Side-chain swaps in a nanobody against a Robbsia response regulator

The target is a response regulator transcription factor from Robbsia, possibly a single domain of it: MTCRVIVADDHPFFLSGVEHVCATMPNIDIIGTATSCDELMACLKTQEENSQSPCDVLVTDFSMPGSRQQDGLRLLSTLRRQHPSMRIIVLTM

The starting nanobody, numbered sequentially along its chain, is: QVQLQESGGGLVQAGGSLRLSCAASGSITSFAGIDWDRQAPGKQRELVATIYASGGTYYADSVKGRFTISRDNAKNTVYLQMNSLKPEDTAVYYCNALRLEPTGELLSYWGQGTQVTVSS

The two are predicted to dock like this:
Amino acid sequence: MTCRVIVADDHPFFLSGVEHVCATMPNIDIIGTATSCDELMACLKTQEENSQSPCDVLVTDFSMPGSRQQDGLRLLSTLRRQHPSMRIIVLTM
Amino acid sequence: QVQLQESGGGLVQAGGSLRLSCAASGSITSFAGIDWDRQAPGKQRELVATIYASGGTYYADSVKGRFTISRDNAKNTVYLQMNSLKPEDTAVYYCNALRLEPTGELLSYWGQGTQVTVSS
């Protein structure tokens, strides 16, 4: 069983570190990363076009900047509506 | 856990107004936001309006300028004021609370809905 994960955070070095650590974990597949709201939405659309759910778990920070989504909570609310089976873990602090 | 109760629906003539209420049972101190959604017969559920804990709001284009979402924190209640109603606004209206759980997971809680019917 492989859990398909997308990670969104505006710190690129953090994302690279997470990818490196998760490469040693056989049950976790990081299928995408994003550093902005716009990049995250593009990533989700790409996964949907492959006729798959976008991912099993989205891990995201709350205040990630973006050009079209100025309120991180509005983005997360939209994602909950569009993908009710996708679990969302919010990084706080 | 969180229970939501909608009220205020009914039959109204086109051009009329209604005010919907969404009352939460128990504490709402950790709600990140509250939505109003609607679903007309044979159509997909659509977002109508959102109010966030910050007080920020969002409206679908189809209701901008006609609908106003507001919150009364003392009563743990969110309202949707619907003015200049059109037959196209006929739907079941649902409230949805978005809560960040202590585990870090973001979950949605739905009410049972209230019917709004706008006659021409």

Every structure and every effect on binding described here is a computed prediction rather than a measurement.

The first variant combines G33→S in CDR1 with G104→R in CDR3. G33 has no lasting contact, while G104 pairs its backbone with that of target V90. The variant ranks higher and becomes the incumbent. R104 keeps the pairing and adds hydrogen bonds to the target's V90 backbone and T92, whereas S33 only grazes target L73. The added bonds are a plausible cause, though the two swaps are not separated.

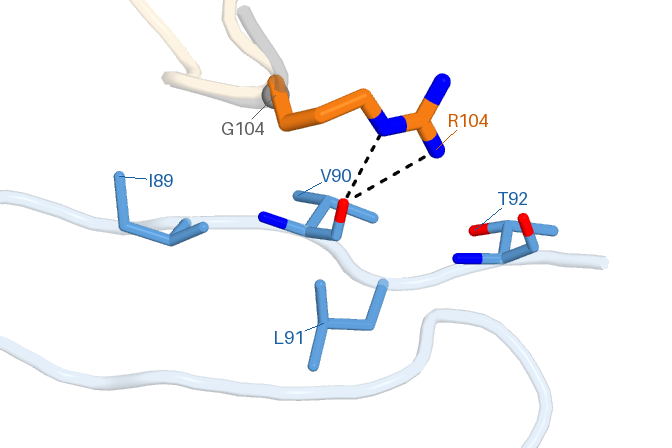
G104→R beside target V90 and T92, with the old residue gray, the new one orange and target residues blue. In every panel, a dashed line is a polar contact in that particular model; the discussion ignores those that don't recur across predictions.

Next come L106→F and S108→M in CDR3. L106 rests against target L76 and I88 and shares a backbone hydrogen bond with the latter; S108 brushes target R80. This pair ranks far lower. Both new side chains touch more of the target, F106 adding F62, L73 and V90 and M108 lying against S77 and R80, but binder D35 and L98 lose their contacts with S77. The extra bulk may displace its neighbours.

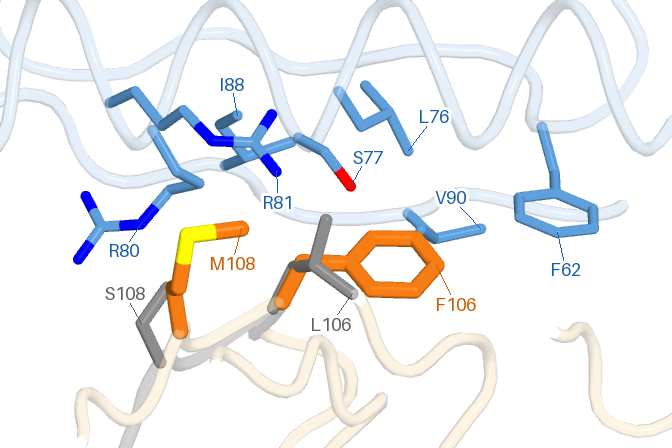
L106→F and S108→M among target F62, L76, S77, R80 and I88.

With R104→G and S108→G, glycines replace the arginine bonded to target V90 and T92 and the serine near target R80. The variant falls far lower, and no reliable bound arrangement emerges. Lost side-chain bonds and a floppier CDR3 could both contribute.

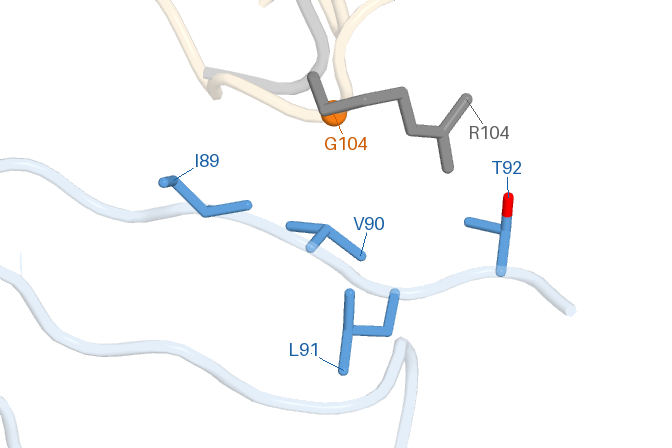
R104→G beside target V90 and T92.

Another variant pairs L106→F with L107→F. The first leucine sits on target L76 and I88, and the second has no regular partner. It ranks lower than the incumbent. F106 again reaches target F62, L73 and V90, while F107 merely skims target R80. Two losses sharing F106 suggest that leucine fits this hydrophobic patch better, although neither isolates the swap.

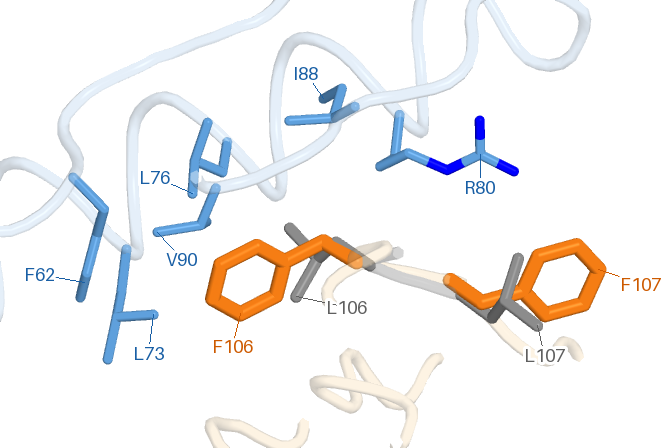
L106→F and L107→F near target F62, L76, R80 and I88.

A32→S and R104→Q alter a CDR1 contact with target L73 and the residue bonded to target V90 and T92. The ranking is essentially unchanged, and the incumbent stays. S32 still meets L73, and Q104 retains both the backbone pairing and the T92 bond. A long, neutral hydrogen-bonding side chain can apparently stand in for arginine.

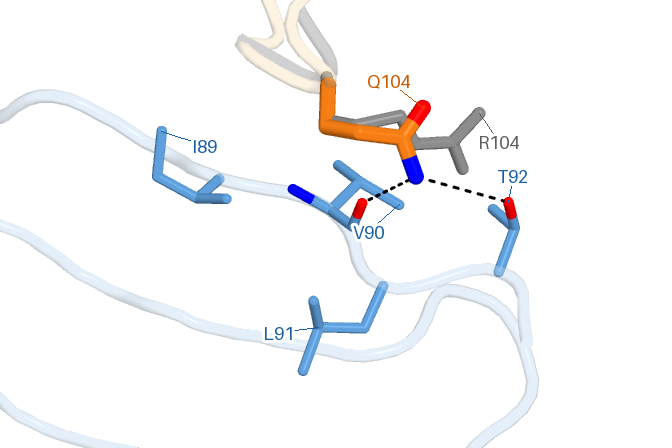
R104→Q alongside target V90 and T92.

In the following variant, S54→L replaces a CDR2 serine that lightly touches target Q70, and R104→V replaces the partner of target V90 and T92. The result ranks far lower, with a placement too uncertain to read contacts from. Valine's short, branched side chain cannot form hydrogen bonds, which may matter, but L54 could also be responsible.

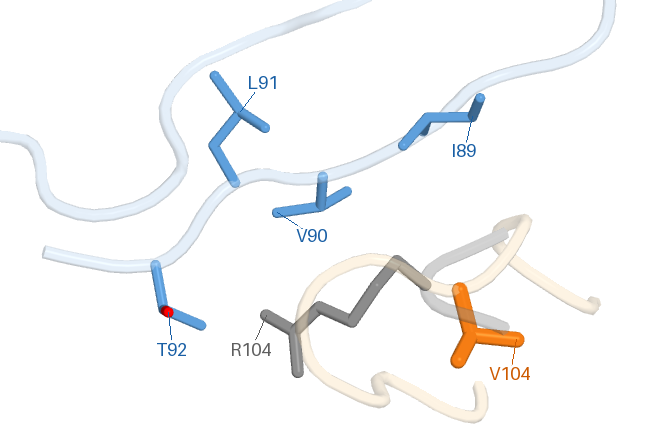
R104→V against target residues I89 to T92.

E105→D shortens the CDR3 glutamate that lies along target R87 and I89 and forms a salt bridge with R87, while S108→V changes the serine at the edge of target R80. Together they rank far lower and yield no dependable complex. Aspartate keeps the charge, so reach may matter at 105, unless the valine is the cause.

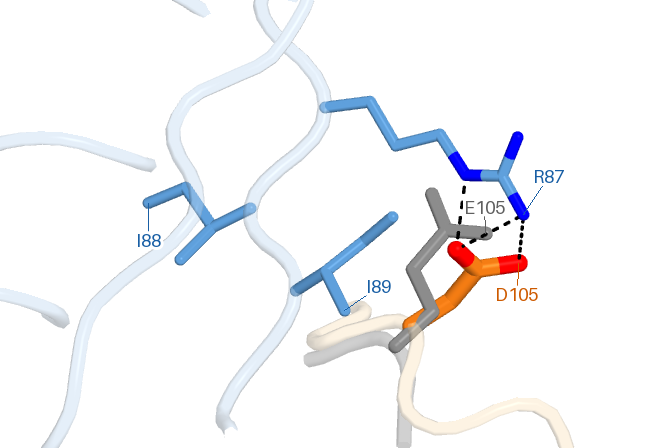
E105→D near target R87 and I89.

L100→M and R104→Y both concern target V90, which L100 leans on and R104 hydrogen-bonds to, along with target T92. The variant comes out lower. M100 preserves its contact, but Y104 holds only the backbone pairing, so the missing side-chain bonds are a possible explanation.

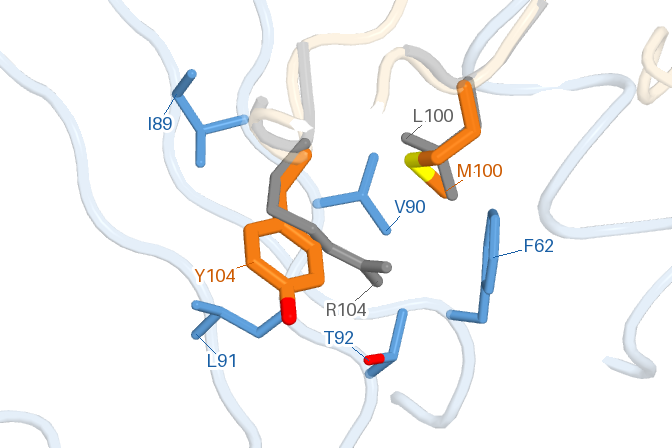
R104→Y and L100→M around target F62, V90 and T92.

A32→L enlarges the alanine on target L73, and S54→N changes the serine that grazes target Q70. This variant ranks higher, and both swaps are carried forward. L32 spans target L73 and M93, while N54 only brushes target Q70 and L73. Binder Y52 and L98 gain packing on target R74 and R80, respectively, although the hydrogen bonds to target S77 and T92 disappear, as does Y52's contact with Q70. Broader hydrophobic coverage probably outweighs those losses.

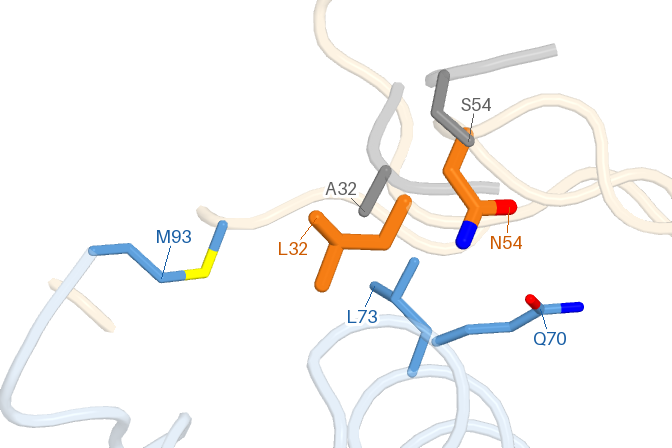
A32→L and S54→N with target Q70, L73 and M93.

On the new incumbent, R104→G removes the side chain bonded to the backbone of target V90, and S108→D replaces the serine just touching target R80. The variant ranks about level and is not adopted. G104 keeps the backbone pairing, D108 forms a salt bridge with R80, and binder N54 bonds to target Q70, while some packing elsewhere is lost. The new polar contacts may offset the losses.

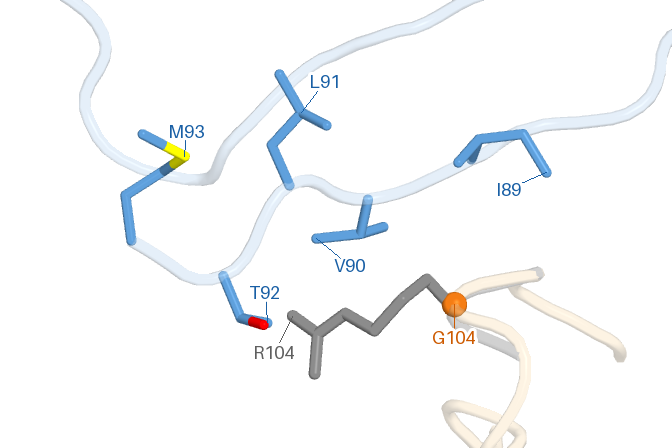
R104→G beside target V90, T92 and M93.

L32→F and E105→W put aromatic rings in place of the leucine on target L73 and M93 and the glutamate paired with target R87. The ranking is far lower. F32 leaves M93 and lies against target F62, L73 and L76; W105 spreads over target V57, R87, I88 and I89 without a salt bridge. Wider contact seemingly cannot repay what is given up.

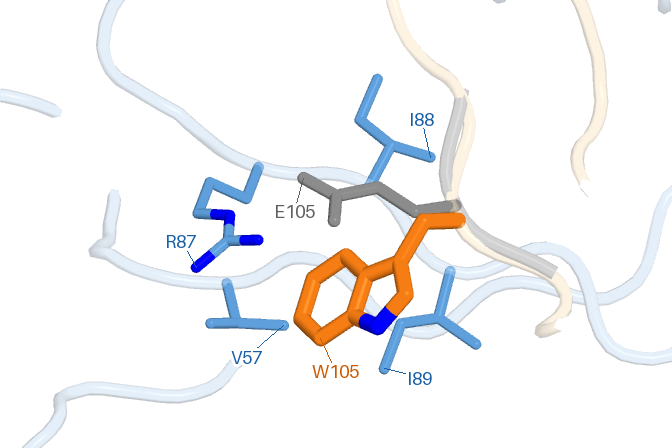
E105→W among target V57, R87, I88 and I89.

The adjacent swaps E105→Y and L106→W affect the salt bridge to target R87 and the leucine nestled against target L76, I88 and V90. They rank far lower, and the binder cannot be placed with confidence. Loss of charge and crowding are both reasonable suspects.

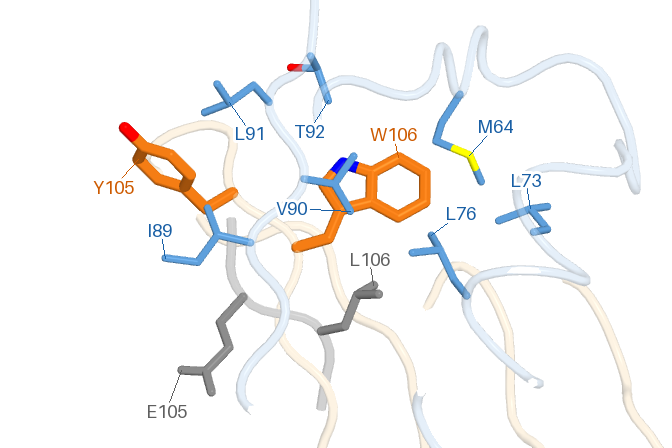
L106→W and E105→Y near target L73, L76, I89 and V90.

Y52→Q exchanges the CDR2 ring lying on target L73 and R74, and L98→I reshapes the CDR3 contact with target S77 and R80. The ranking hardly moves, leaving the incumbent in place. I98 keeps both partners and Q52 keeps only L73, which suggests that the ring's contact with R74 is dispensable.

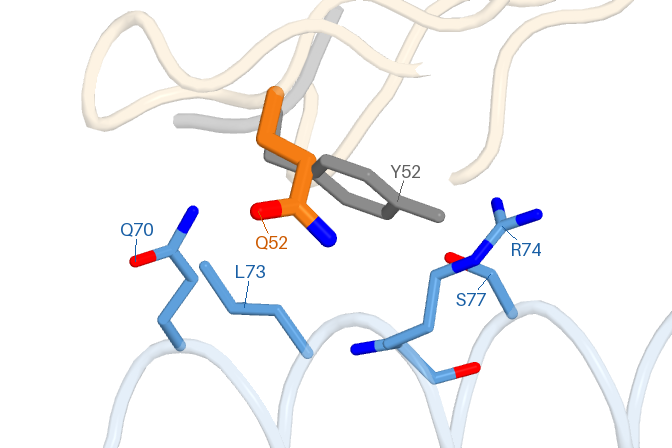
Y52→Q beside target L73 and R74.

F31→L changes a CDR1 residue with no persistent contact, and L100→Y changes the leucine on target V90 and M93. The variant ranks higher and takes over as incumbent. Y100 keeps both contacts and adds a hydrogen bond to the V90 backbone, and binder N54 settles onto target L73. Tyrosine's combination of ring and hydroxyl probably helps, though L31, still without a partner, could act indirectly.

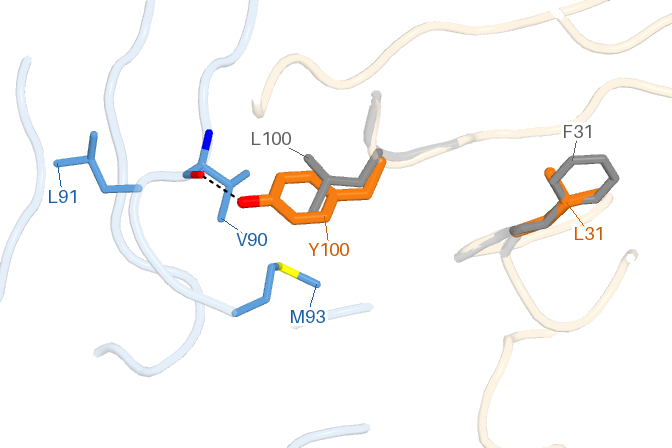
L100→Y and F31→L, shown with target V90, L91 and M93.

G56→S adds a side chain where CDR2 skims target Q70, while E105→I replaces the glutamate bridged to target R87. This combination ranks lower. S56 rests on Q70 and I105 still lies against R87, but the salt bridge is gone, which is the likelier cost.

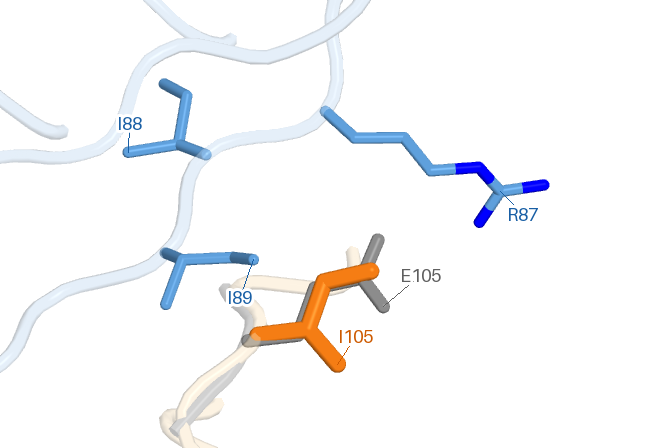
E105→I next to target R87 and I89.

N54→D places a charge where asparagine sits against target Q70 and L73, and R104→G removes the arginine now bonded to the backbones of target V90 and L91. The variant ranks far lower. D54 retains only a glancing contact with Q70, G104 only the backbone pairing, and binder L32 loses target M93. Since G104 is tolerated alongside D108, the drop may reflect the acid at 54, the lack of a compensating contact, or both.

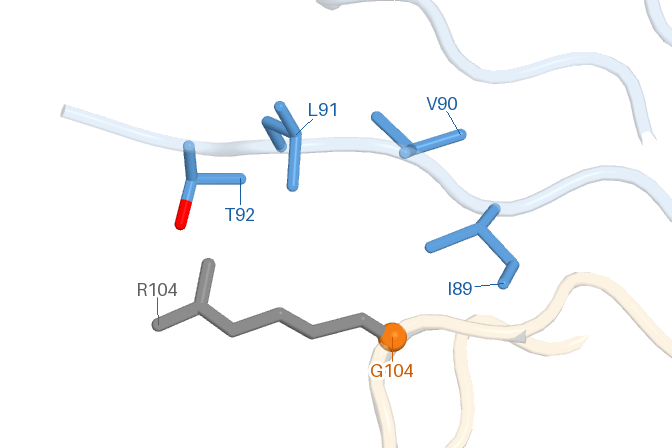
R104→G alongside target V90 and L91.

The best design overall carries F31→L, A32→L, G33→S, S54→N, L100→Y and G104→R. It ranks far higher than the start, and its interface is predicted with confidence.

Its sequence is: QVQLQESGGGLVQAGGSLRLSCAASGSITSLLSIDWDRQAPGKQRELVATIYANGGTYYADSVKGRFTISRDNAKNTVYLQMNSLKPEDTAVYYCNALRYEPTRELLSYWGQGTQVTVSS

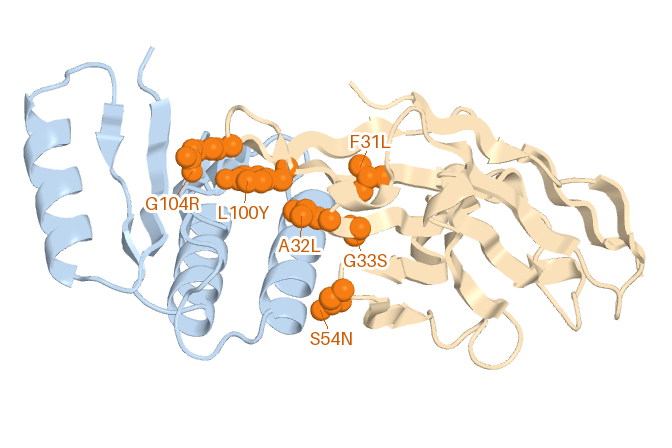
The whole final complex, with the target pale blue, the binder pale orange and side chains that differ from the start as orange spheres.

The predictions favor a binder whose CDR3 runs along the target's strand, with positions 104 and 106 pairing backbones with target V90 and I88. Around that pairing they favor tyrosine at 100, a long hydrogen-bonding side chain such as arginine or glutamine at 104, glutamate at 105 to meet target R87, and leucine at 106. On the helical side, the preferred design has leucine at 32 spanning target L73 and M93 and a neutral asparagine at 54, supported by binder L98 on target S77 and R80 and by binder D35 and L47 on target R81. Positions 52 and 98 tolerate some change.

Because the swaps come in pairs, the cautions are also inferences: the predictions disfavor aromatic bulk at 106, replacing the glutamate at 105, and removing side-chain hydrogen bonds at 104 without compensation. Touching more of this target does not by itself improve predicted binding.